Designing a minibinder against a BFN domain-containing protein

Target, a BFN domain-containing protein from Propionibacteriaceae: MIELDVVGVRIEKNTNTPMLLLRDPDTGRCLPIWIGAAEASAIVNALEGVIPSRPLTHDLMAELLSTLGHTELSGHITSTLDGVFHAELTVDGQTIEARPSDVVALSLRCGFKVTCSGELMAQVGVEMFEQNEDEVKRFRSFLDTVSPDDFEQ

Starting binder, 71 residues: SRKIRRMVEELIRDGYELADMLEEVIKLQKEFTEGDSGDLEELARHKKEAKEFGERYMRKIMDFVEELAAQ

Predicted structure:
Amino acid sequence: MIELDVVGVRIEKNTNTPMLLLRDPDTGRCLPIWIGAAEASAIVNALEGVIPSRPLTHDLMAELLSTLGHTELSGHITSTLDGVFHAELTVDGQTIEARPSDVVALSLRCGFKVTCSGELMAQVGVEMFEQNEDEVKRFRSFLDTVSPDDFEQ
Amino acid sequence: SRKIRRMVEELIRDGYELADMLEEVIKLQKEFTEGDSGDLEELARHKKEAKEFGERYMRKIMDFVEELAAQ
Repeated sequence: MIELDVVGVRIEKNTNTPMLLLRDPDTGRCLPIWIGAAEASAIVNALEGVIPSRPLTHDLMAELLSTLGHTELSGHITSTLDGVFHAELTVDGQTIEARPSDVVALSLRCGFKVTCSGELMAQVGVEMFEQNEDEVKRFRSFLDTVSPDDFEQ
Repeated sequence: SRKIRRMVEELIRDGYELADMLEEVIKLQKEFTEGDSGDLEELARHKKEAKEFGERYMRKIMDFVEELAAQ
């Protein structure tokens, strides 16, 4: 079970649509999840600490959970089918099917963890953080020093 | 031997190509980490190509080592 960090929202260049990035901090692999504009706004607002003058839907839902005393919250990204990710929100032992975007938007407001399986990450995860540029440069430099002529005919 | 020299020539050429492929992957990753947008399909394609090329390159290195041991 992998605990995911919310990296943020990026725009996918080909479709010009928002993409939620969730990262395994141990490996640098990310789940890329397509989301809608309203969901993206809710997530960005939470990440940046923006407090709207009137509560929006996710703000109201978080307030409701708090007011009703629900304290054992968790989220789990369960599966993907053709690029569509499924998730579950668990509230005091009760599991509700939900969109990953809504689970994440609530997690940022309520402070609960969002997880996925190692199998899902292996299946669809993408390494978004750079490879070690220094290793590639050292490899290239090594190639510069090798001559075929040093290997006798 | 001439065979060993030719193997080294190929390994050097393929090594530079692999380095180029890895640098392109790094460039595409930076579009996500340092930019506002990126091309996920292109990144995935380039990573797959680099991985497959790298696996073939490692096999060629093992063939070279085996040839050296045989001589």

The site had two parts. One comprised target strands and loops, including R10 to N14, M19, W34 and V126 to F129. The other followed a mostly helical stretch from E133 to F151. The binder laid its first helix along that stretch, while its connecting loop and the start of its second helix met the strands. All structures and outcomes described here were computed with a structural model, and none was verified by experiment.

1. Predicted binding verdict, Y16K in the binder: steady. In the first helix, tyrosine had packed against the target's R140 and L143 and hydrogen-bonded to D144. Lysine kept the L143 contact and formed a salt bridge with D144, which probably offset the loss of the ring. The starting design remained the running best.

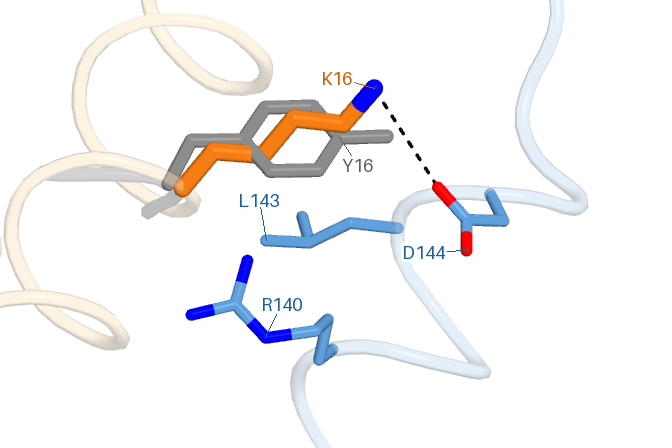
Y16K beside target R140, L143 and D144, with the old side chain gray, the new one orange and target residues blue. Here and below, any dashes link polar atoms that lie close in one sampled model; the description keeps to bonds found in a majority of the models.

2. Computationally, the binder carrying G15L and Y16W bound unfavorably compared with the running best. G15 had only grazed the target's F139 and L143, next to the contacts made by Y16. The variant could not be placed reliably on the target, so its new contacts were unknown. Two adjacent, larger side chains may have crowded the interface, but neither could be blamed alone. Both were dropped.

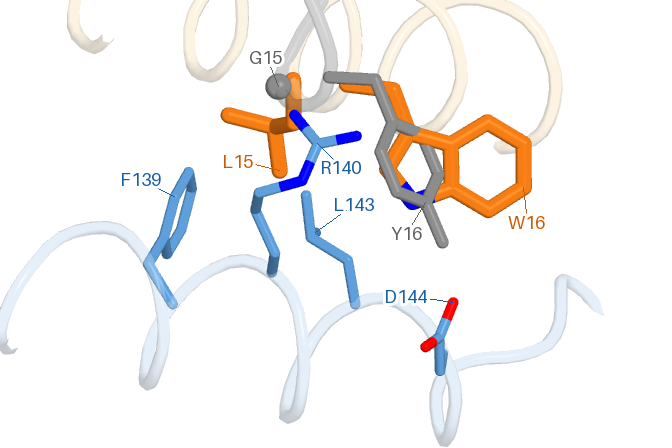
G15L and Y16W with target F139, R140, L143 and D144.

3. The T33L variant's affinity for the target was estimated to be close to that of the running best. At the end of the first helix, threonine had rested against the target's M128 and F129. Leucine kept M128, lost F129 and made a backbone hydrogen bond to R10. This looked like an even exchange, and T33 stayed.

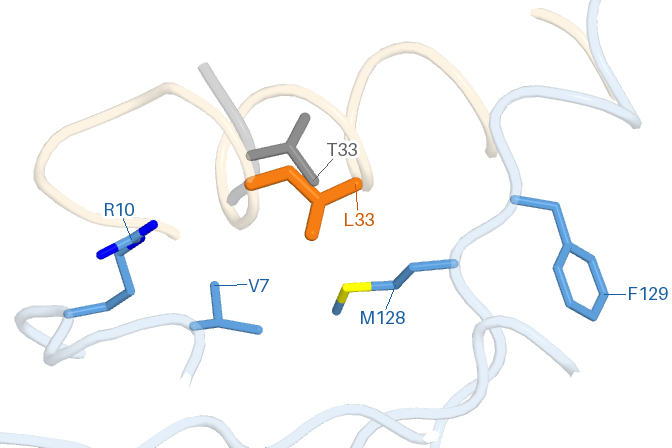
T33L with target V7, R10, M128 and F129.

4. With R5M and D36F in the binder, the predicted verdict was no real change. Methionine, early in the first helix, gave up arginine's salt bridge to the target's D149 but still packed on P148 and also touched E152. Loop residue 36 kept its backbone hydrogen bond to the target's I11, a bond that needs no particular side chain. Neither replacement was kept.

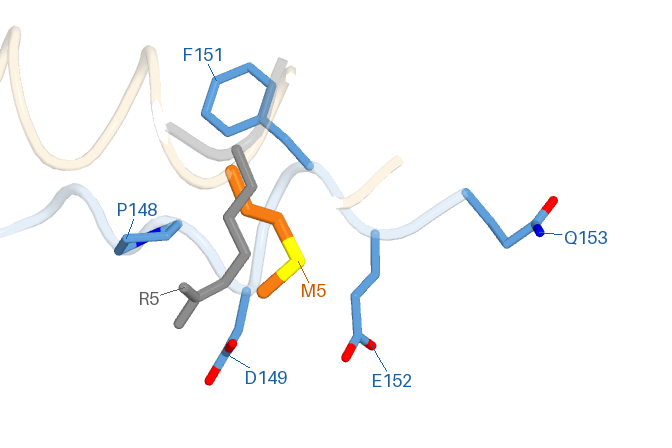
R5M with target P148, D149, F151, E152 and Q153.

5. In the model, the binder carrying S37A bound comparably to the running best. This loop serine had packed against the target's I11, and alanine touched both I11 and K13. The hydroxyl apparently contributed little, but removing it brought no advantage, so S37 remained.

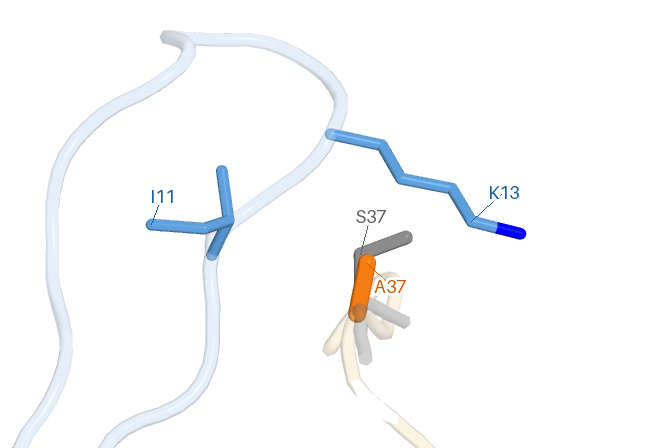
S37A with target I11 and K13.

6. The E9L variant's estimated affinity was about that of the running best. Glutamate and leucine alike lay against the target's P148 from the first helix. The carbon atoms of glutamate probably already supplied what packing was available there, and leucine was not adopted.

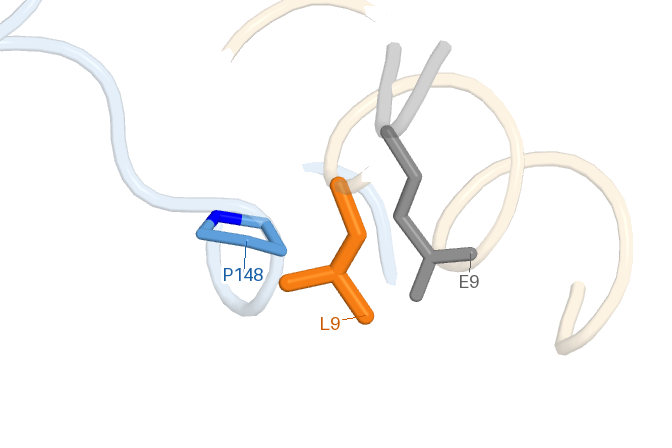
E9L with target P148.

7. Predicted binding verdict, D36V in the binder: steady. Like aspartate and phenylalanine before it, valine hydrogen-bonded to the target's I11 from backbone to backbone. That again suggested a contact indifferent to the side chain, and the running best stood.

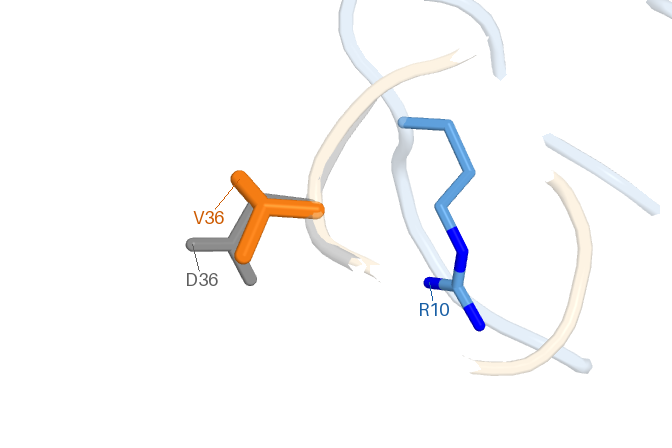
D36V near target R10.

8. Computationally, the binder carrying R5Y and L40Y bound about as well as the running best. Y5 replaced the salt bridge to the target's D149 with a hydrogen bond and packing. At the start of the second helix, Y40 retained leucine's contacts with the target's M19, P32 and W34, while exchanging V126 for M128. Both rings seemed to be accommodated without net benefit, and neither was carried forward.

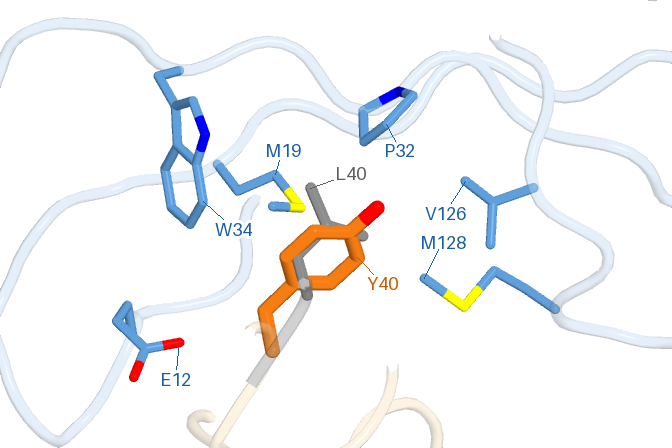
L40Y with target E12, M19, P32, W34, V126 and M128.

9. The affinity of the variant with D36G and K47Q was estimated to be higher than that of the running best. Glycine preserved the backbone bond to the target's I11. In the second helix, glutamine traded lysine's salt bridge to the target's E127 for a hydrogen bond to that residue's backbone, and it packed on F129. Binder residues L22 and V25 also gained contact with F129. Better burial of that ring may have helped, as may glycine's freedom to turn, but the two replacements were not tested separately. Together they made the new running best.

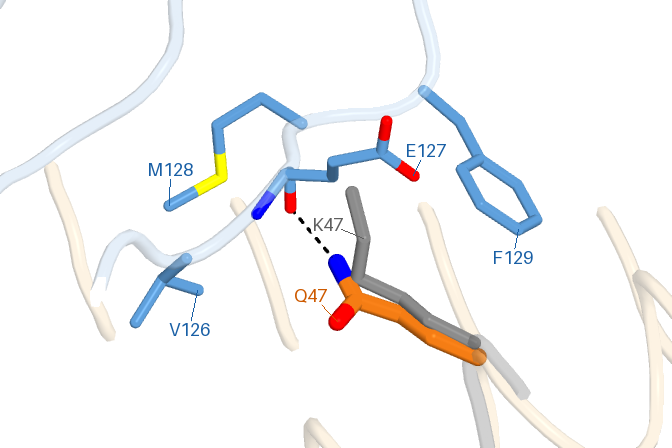
K47Q with target V126, E127, M128 and F129.

10. For D20R in the binder, the predicted verdict was little change. Aspartate in the first helix had formed a salt bridge with the target's R140, whereas arginine made only marginal contact. The charge reversal might have cost more had the binder's E23 not also been paired with R140. D20 was retained.

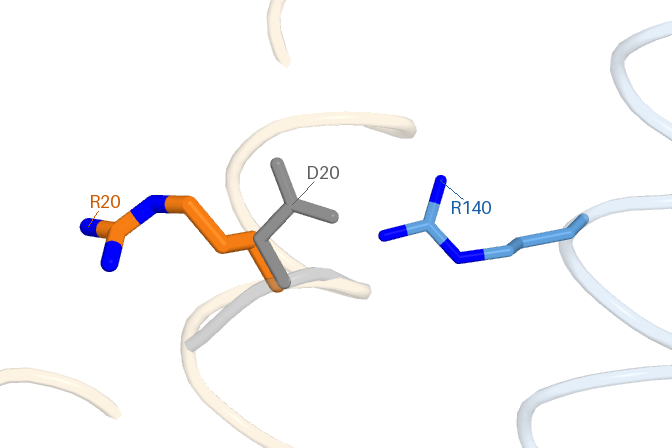
D20R with target R140.

11. In the model, the binder carrying G38F bound favorably compared with the running best. Glycine had offered only backbone hydrogen bonds to the target's I11 and K13. Phenylalanine kept both and packed against R10, I11, E12, M19 and W34. Although the binder's S37 and L40 lost some contacts, the ring appeared to cover a partly hydrophobic patch that glycine could not reach. G38F joined the running best.

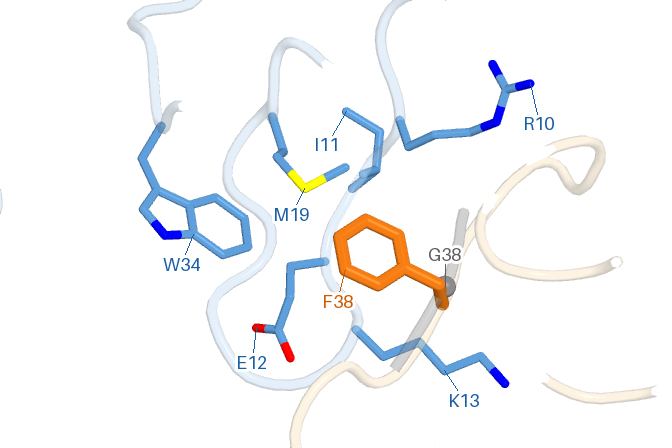
G38F with target R10, I11, E12, K13, M19 and W34.

12. The F38W variant's affinity was estimated to be far lower than that of the running best. Tryptophan still touched the target's R10 and M19, but lost the packing on I11, E12 and W34 and the backbone bond to I11. The binder's G35 also lost its hydrogen bond to R10. The larger ring probably did not fit and displaced the loop, so F38 stayed.

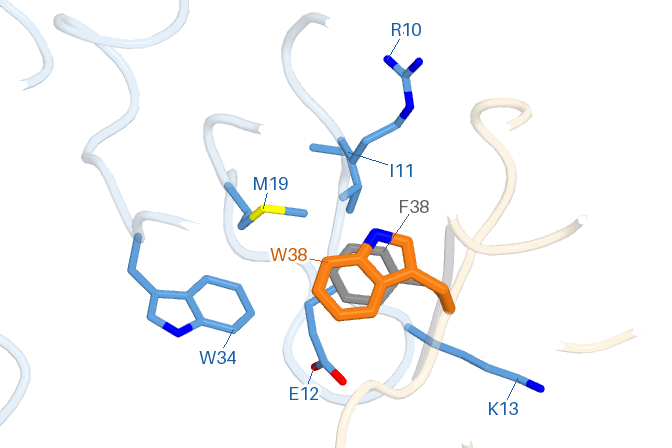
F38W with target R10, I11, E12, K13, M19 and W34.

13. Predicted binding verdict, A19L and Y57L in the binder: much worsened. In the first helix, L19 added the target's V136 to alanine's contacts with F139 and R140. In the second, Y57 had packed on F139, but leucine made no lasting contact with the target. Crowding at 19, loss of the ring at 57, or both could have been responsible. The pair was discarded.

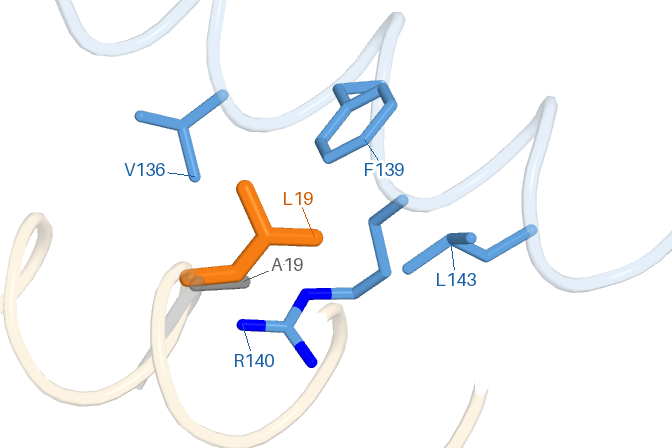
A19L with target V136, F139, R140 and L143.

14. Computationally, the binder carrying Y16K, now on the updated background, bound comparably to the running best. Lysine again kept the packing on the target's L143 and swapped hydrogen bonds to D144 for a salt bridge. A hydrophobic stem with a polar tip seemed sufficient in either form, and Y16 remained.

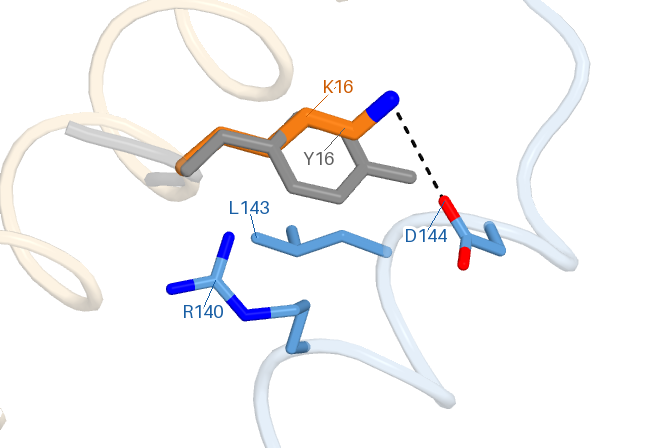
Y16K with target R140, L143 and D144.

15. The D39Q variant's estimated affinity was lower than that of the running best. Glutamine kept this loop position's hydrogen bond to the target's N14, added packing on K13 and removed a negative charge near E12. These seemingly helpful changes did not explain the result. Aspartate may have helped shape the start of the second helix, and it was kept.

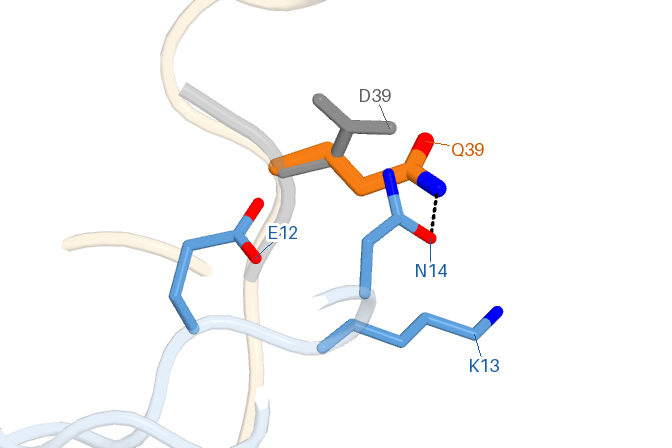
D39Q with target E12, K13 and N14.

16. With A44K in the binder, the predicted verdict was an improvement. Neither alanine nor lysine at this second-helix position made steady contact with the target, so contacts offered no explanation. Longer-range attraction to the acidic target, or an effect on the binder's own fold, was possible. The replacement was kept.

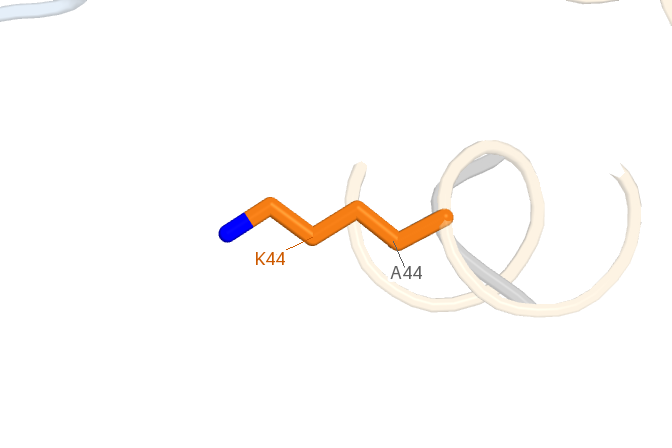
A44K, with no target residue near enough to be drawn.

The best design overall carried D36G, G38F, A44K and K47Q. It was predicted to bind far better than the starting design, with a confidently modelled interface.

Final binder: SRKIRRMVEELIRDGYELADMLEEVIKLQKEFTEGGSFDLEELKRHQKEAKEFGERYMRKIMDFVEELAAQ

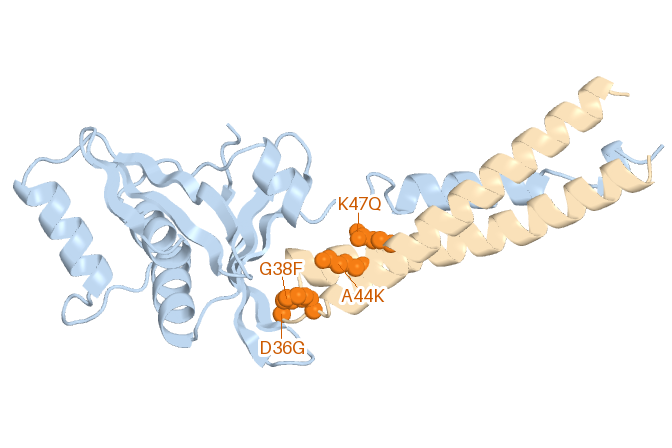
The final complex, with the target pale blue, the binder pale orange and side chains that differ from the start as orange spheres.

At the target's strands, the predictions favored a binder loop that kept its backbone bonds to I11 and K13, with phenylalanine at 38 against M19 and W34, aspartate at 39, and hydrophobic F32 and L40 nearby. Glutamine at binder position 47, beside the target's F129, was favored in combination with glycine at 36. Lysine was preferred at 44 despite its lack of direct contact.

Along the target's helical stretch, the favored design kept A19 and Y57 against target F139, and hydrophobic I4, V8, I12 and F64 around target V146, P148 and F151. Binder position 16 accepted tyrosine or lysine facing L143 and D144, while positions 5, 9, 20, 33 and 37 tolerated the replacements tried. The predictions argued against tryptophan at 38, glutamine at 39, and the pairs G15L with Y16W and A19L with Y57L.